Researcher: The target is thioredoxin H-type from Entomobryomorpha: MPINVVYNRPHFDKQLEEAGGRLVVIEFTAQWCNASATSLKKVSDLAANNPDVAFIKIDAEKNRDVSDLYNVNALPTFVFLKAGVQVDRMDYSLPSELEQKVNKYK

The starting minibinder is: SPERERELRAALLATLDSPQQKAFIAEARKYVRSGKGQRLLNEALDEIKEVVEKFLAIPNFDEDVYFRALNAINQIKAKYLEKLRALAAAE

Modeller: All structures and binding outcomes here are computed, not measured.

Researcher: The binder's T15 rests on target N34, while its N71 touches target Y92 and hydrogen-bonds to the S93 backbone. What does T15I+N71H do?

Modeller: Predicted binding is about the same, so the starting design remains the parent sequence. I15 still meets N34, but H71 only grazes D91 and Y92, suggesting that the hydrogen bond is dispensable.

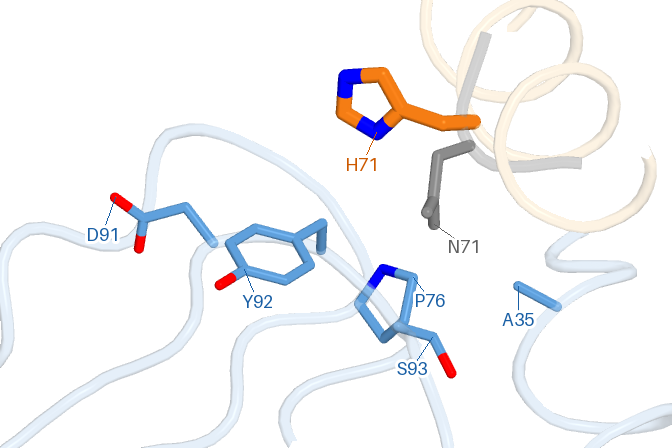
N71H near target D91, Y92 and S93, with the old side chain gray, the new one orange and target residues blue. Here and below, any dashes link polar atoms that lie close in one sampled model; only those that persist from model to model count as bonds in the text.

Researcher: What about L70I+A78E? Binder L70 lies against target N34, A35 and T38, and A78 just brushes target W32.

Modeller: This variant is expected to reduce affinity greatly and is dropped. I70 keeps only N34, while E78 presses on target W32 and A74 and hydrogen-bonds to the L75 backbone. Burying a charge there may be costly, though neither mutation is isolated.

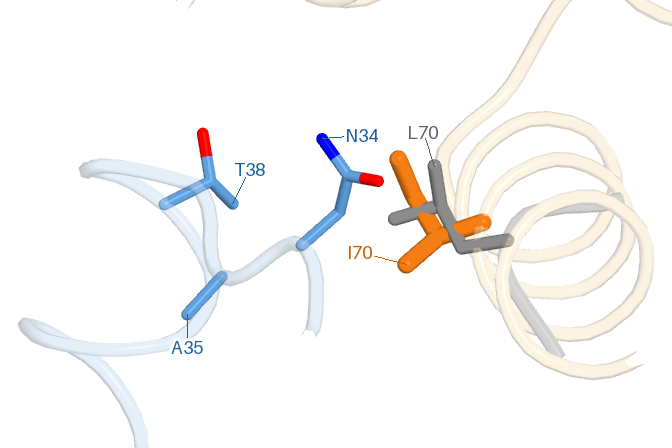
L70I beside target N34, A35 and T38.

Researcher: Binder F67 covers target T38, S39, S93 and P95. Binder N74 contacts target W32 and C33 and hydrogen-bonds to the L75 backbone. How does F67M+N74S fare?

Modeller: Expected affinity hardly moves, and the parent sequence stays. M67 covers a similar patch, trading S39 for A35, while S74 makes only faint contact. Methionine seems a workable substitute for the ring.

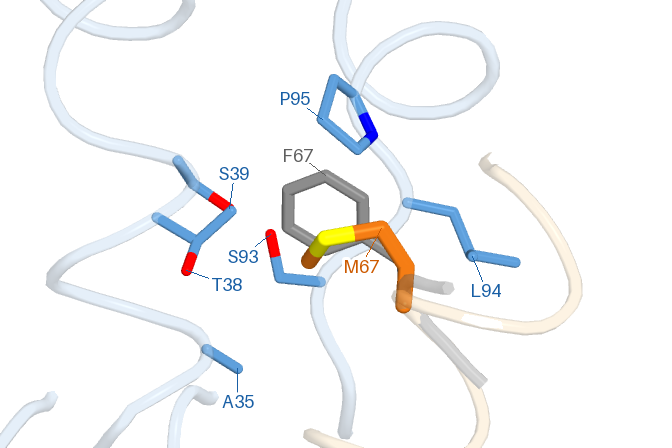
F67M with target A35, T38, S39, S93 and P95.

Researcher: And T15G+L70M, at two binder residues that both touch target N34?

Modeller: It leaves predicted binding much as it was and is not kept. G15 has no lasting contact, and M70 holds N34 and A35 but not T38. Neither original side chain appears essential.

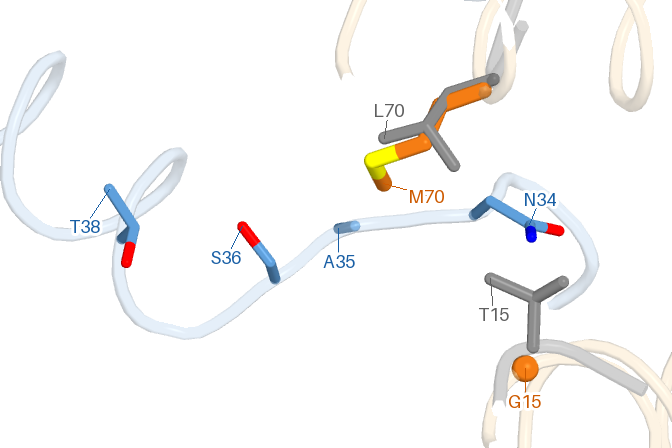
L70M and T15G with target N34, A35, S36 and T38.

Researcher: Binder A23 sits against target Q31 and W32, and R68 against target L94. What happens with A23F+R68V?

Modeller: The pair is predicted to diminish binding, so it is set aside. F23 reaches no new partners, and V68 nearly loses L94. Crowding at 23 or the shorter reach at 68 could be responsible.

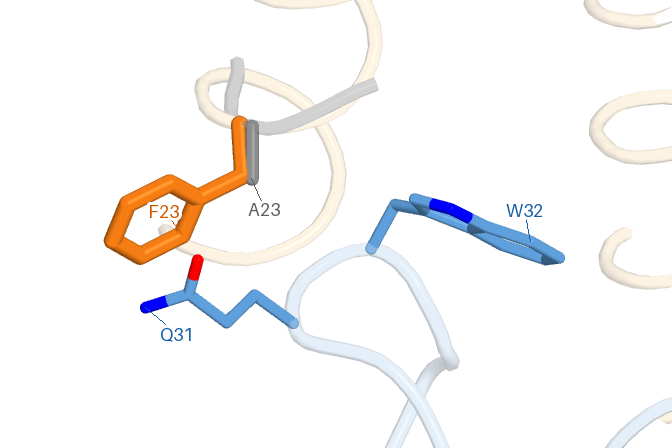
A23F next to target Q31 and W32.

Researcher: Binder Q20 lies across target W32, C33, N34 and A37 and hydrogen-bonds to N34. What of Q20I?

Modeller: A large reduction in affinity is expected, and it is discarded. No reliable bound arrangement emerges, so new contacts cannot be read. Isoleucine branches close to the backbone and may fit poorly where slender glutamine lay.

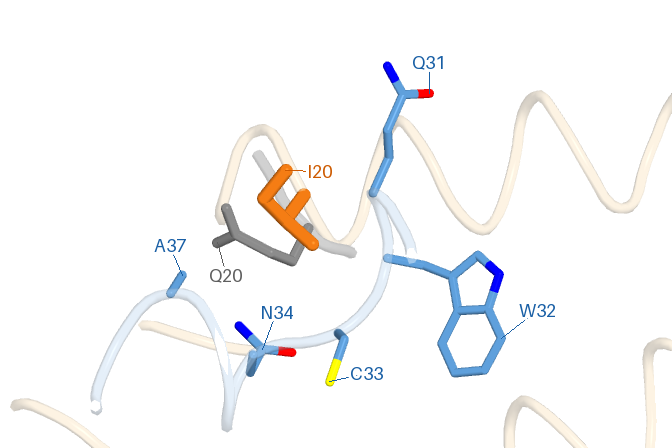
Q20I laid onto the earlier design's pose, with target W32, C33, N34 and A37.

Researcher: How about N71M, replacing the binder's contact with target Y92 and its hydrogen bond to S93?

Modeller: Binding is predicted to hold steady, and the parent sequence is unchanged. M71 settles against target L75, P76 and Y92, so nonpolar contact may make up for the hydrogen bond.

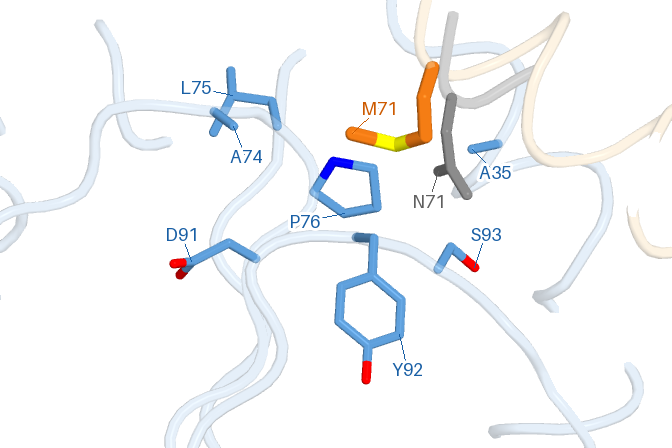
N71M among target L75, P76, Y92 and S93.

Researcher: Take L70G+A78F. Binder L70 touches target N34, A35 and T38, and A78 hardly reaches target W32.

Modeller: This variant is expected to enhance affinity and becomes the parent sequence. G70 gives up most contact, but F78 spreads across target W32, N73, A74 and L75. The ring plausibly fills space that alanine left empty, although the two mutations share the result.

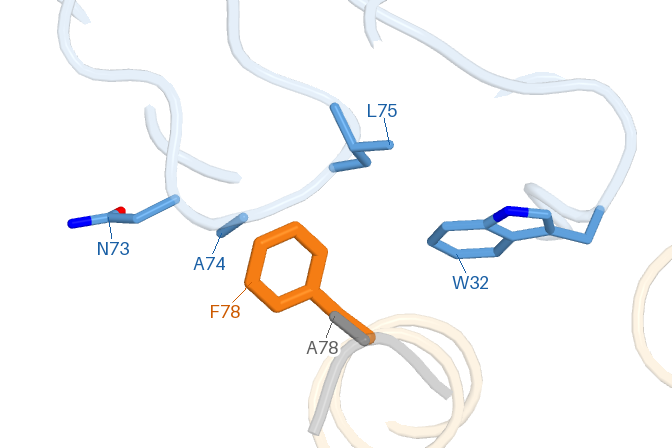
A78F with target W32, N73, A74 and L75.

Researcher: Binder F67 now touches target T38, S39, K42 and P95, and F78 has that patch beside W32. What does F67G+F78Q give?

Modeller: It is predicted to diminish binding, so both phenylalanines stay. G67 only skims the target, and Q78 retains just W32. Losing nonpolar surface at either site, or both, is the likely cost.

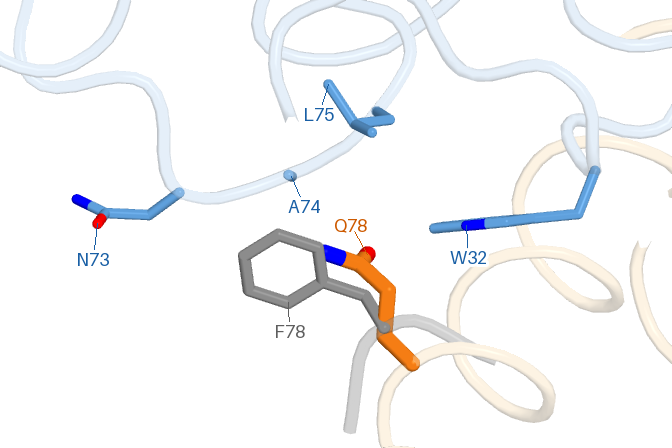
F78Q with target W32, N73, A74 and L75.

Researcher: Then F67M+Q75R? Binder F67 has those same partners, and binder Q75 has no steady one.

Modeller: Together they are predicted to boost binding, and both enter the parent sequence. R75 hydrogen-bonds to the backbone of target D91, while M67 keeps only P95 and the binder's E63 loses a salt bridge to target K42. Arginine's reach may help, but the contacts do not clearly explain the gain.

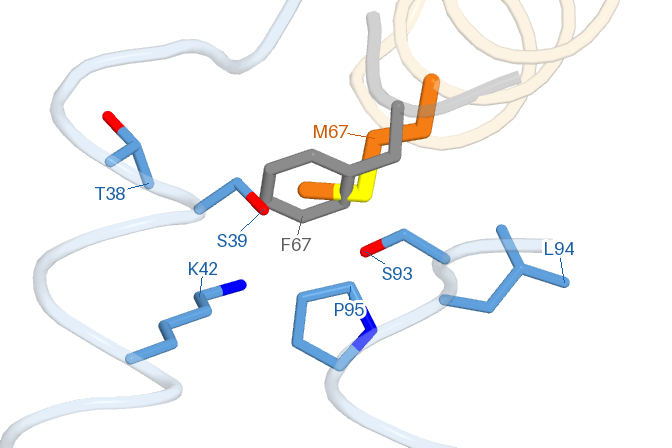
F67M near target T38, S39, K42 and P95.

Researcher: Binder F78 lies on target W32, N73, A74 and L75. How does F78Y compare?

Modeller: Expected affinity is similar, and F78 remains. Tyrosine keeps all those partners and adds a hydrogen bond to the target's V72 backbone. The ring seems to matter more than the hydroxyl.

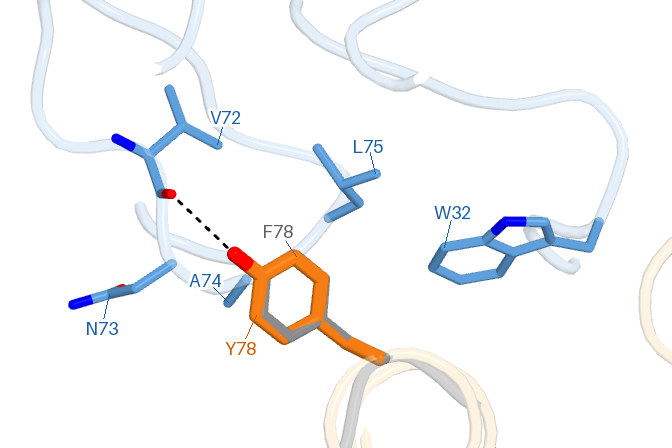
F78Y with target W32, V72, N73, A74 and L75.

Researcher: What about D17N, where the binder has no persistent target contact?

Modeller: No real change in binding is predicted, and it is not adopted. N17 also stays clear of the target, which probably explains why the charge matters little.

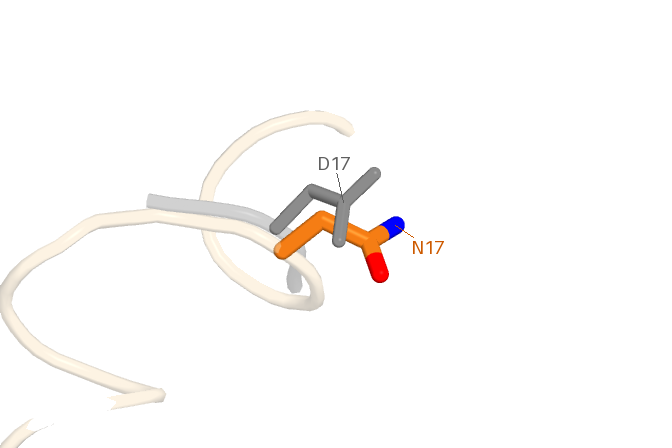
D17N, with no target residue close enough to draw.

Researcher: Binder E27 is near the like-charged target E61, and M67 touches target P95. What comes of E27Y+M67F?

Modeller: Predicted binding stays level, so the parent sequence stands. Y27 meets target W32 and E61, and F67 touches S39, K42 and P95, but binder F24 loses W32. Gains and losses may cancel.

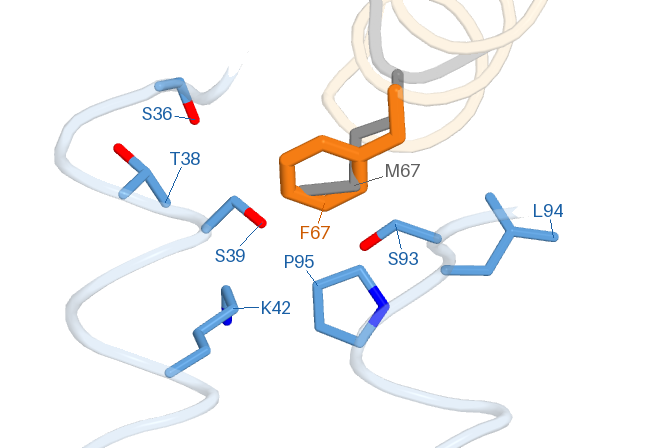
M67F with target S39, K42 and P95.

Researcher: Binder Q20 now contacts target W32, C33 and N34. And Q20M?

Modeller: Affinity is expected to be about equal, and Q20 stays. Methionine keeps the same partners, suggesting that an unbranched shape matters more here than polarity, though isoleucine was tried in an earlier parent sequence. Binder R75 loses its hydrogen bond to target D91 without evident cost.

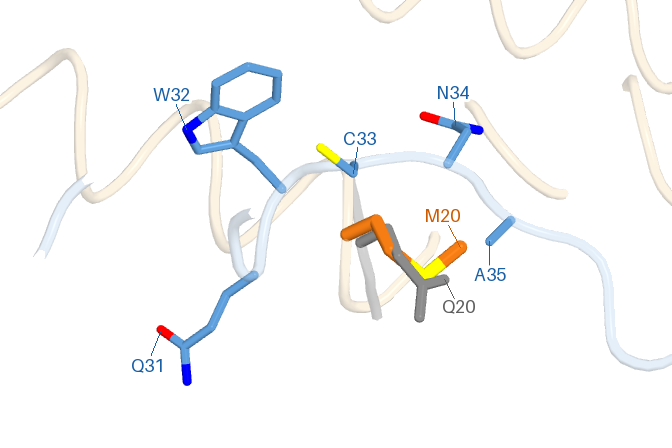
Q20M against target W32, C33 and N34.

Researcher: Binder N74 currently touches target C33 and N34 and hydrogen-bonds to the N34 backbone. What does N74D do?

Modeller: This single mutation is expected to enhance affinity, and it joins the parent sequence. D74 adds contact with target P76 and hydrogen-bonds to the backbones of both N34 and A35. These begin a target helix, where free backbone NH groups and a partial positive charge probably suit a carboxylate.

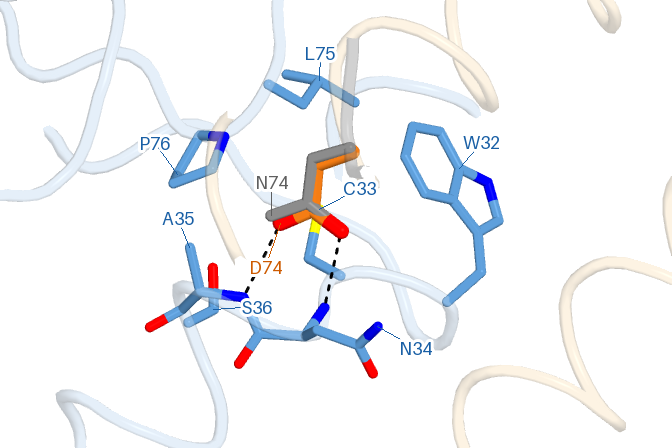
N74D with target C33, N34, A35 and P76.

Researcher: Binder R33 is in a loop without steady target contact, and G70 scarcely meets target N34 and A35. How about R33K+G70L?

Modeller: The prediction is for essentially unchanged binding, so neither is retained. K33 stays out of contact, while L70 regains N34, A35 and T38. This hints that the earlier gain came from F78 rather than glycine.

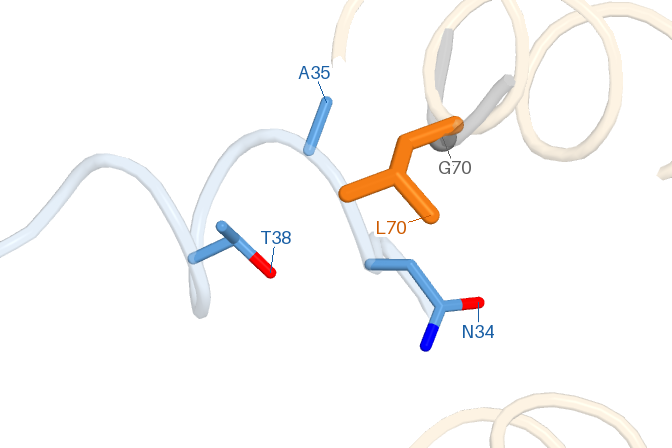
G70L beside target N34, A35 and T38.

Researcher: Binder K77 lies along target W32 and hydrogen-bonds to its backbone, and F78 covers target W32, N73, A74 and L75. What about K77Y+F78Q?

Modeller: It is predicted to diminish binding sharply and is dropped. Y77 still touches W32 but hydrogen-bonds to N34 instead, Q78 keeps only W32, and binder F24 slips off W32. A looser hold around the tryptophan is the likely cause. Both variants with Q78 lose ground, though each carries another mutation.

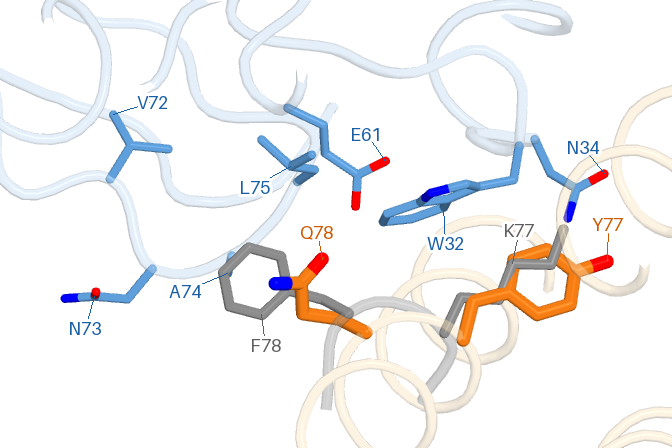
F78Q and K77Y with target W32, N34, N73, A74 and L75.

Researcher: Binder D74 touches target C33, N34 and P76 and bonds to the N34 and A35 backbones, while R75 now just grazes target D91. How does D74S+R75Y fare?

Modeller: Reduced affinity is expected, and the parent sequence stays. S74 keeps both hydrogen bonds but loses the other contacts, and Y75 only brushes target A74. Aspartate's charge and fit may matter beyond hydrogen bonding, although losing arginine could also contribute.

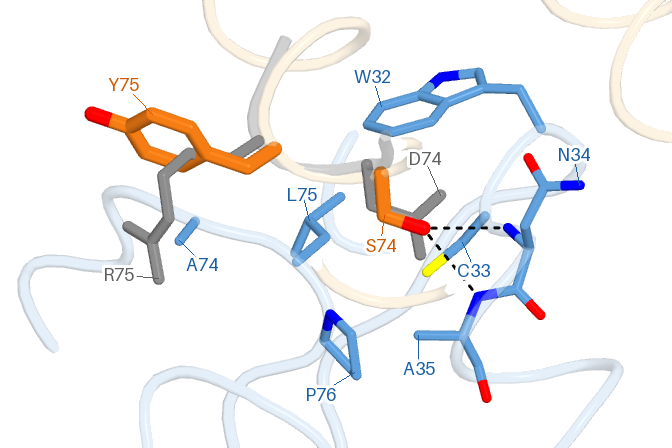
D74S and R75Y with target C33, N34, A35, A74 and P76.

Researcher: Which design is best overall?

Modeller: The one carrying F67M+L70G+N74D+Q75R+A78F, which is expected to enhance affinity greatly over the start and has a confidently predicted interface: SPERERELRAALLATLDSPQQKAFIAEARKYVRSGKGQRLLNEALDEIKEVVEKFLAIPNFDEDVYMRAGNAIDRIKFKYLEKLRALAAAE

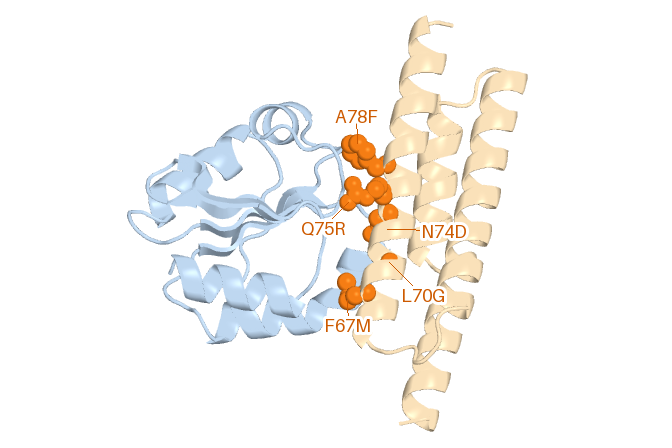
The final complex, with the target pale blue, the binder pale orange and side chains that differ from the start as orange spheres.

Researcher: What does this target want from a binder?

Modeller: The predictions favor surrounding target W32, using Q20, A23 and F24 from the binder's second helix and K77, F78 and L81 from its fourth. They prefer phenylalanine or tyrosine at binder position 78, aspartate at 74 facing the backbone of target N34 and A35, and an unbranched glutamine or methionine at 20. Methionine or phenylalanine suits 67, near target P95, and arginine at 75 may help. Positions 15, 70 and 71 look tolerant.

The predictions argue against isoleucine at 20. Less certainly, because these mutations came in pairs, they disfavor glutamate or glutamine at 78, bulk at 23, shortening R68, stripping 67 to glycine, and tyrosine in place of R75 or K77.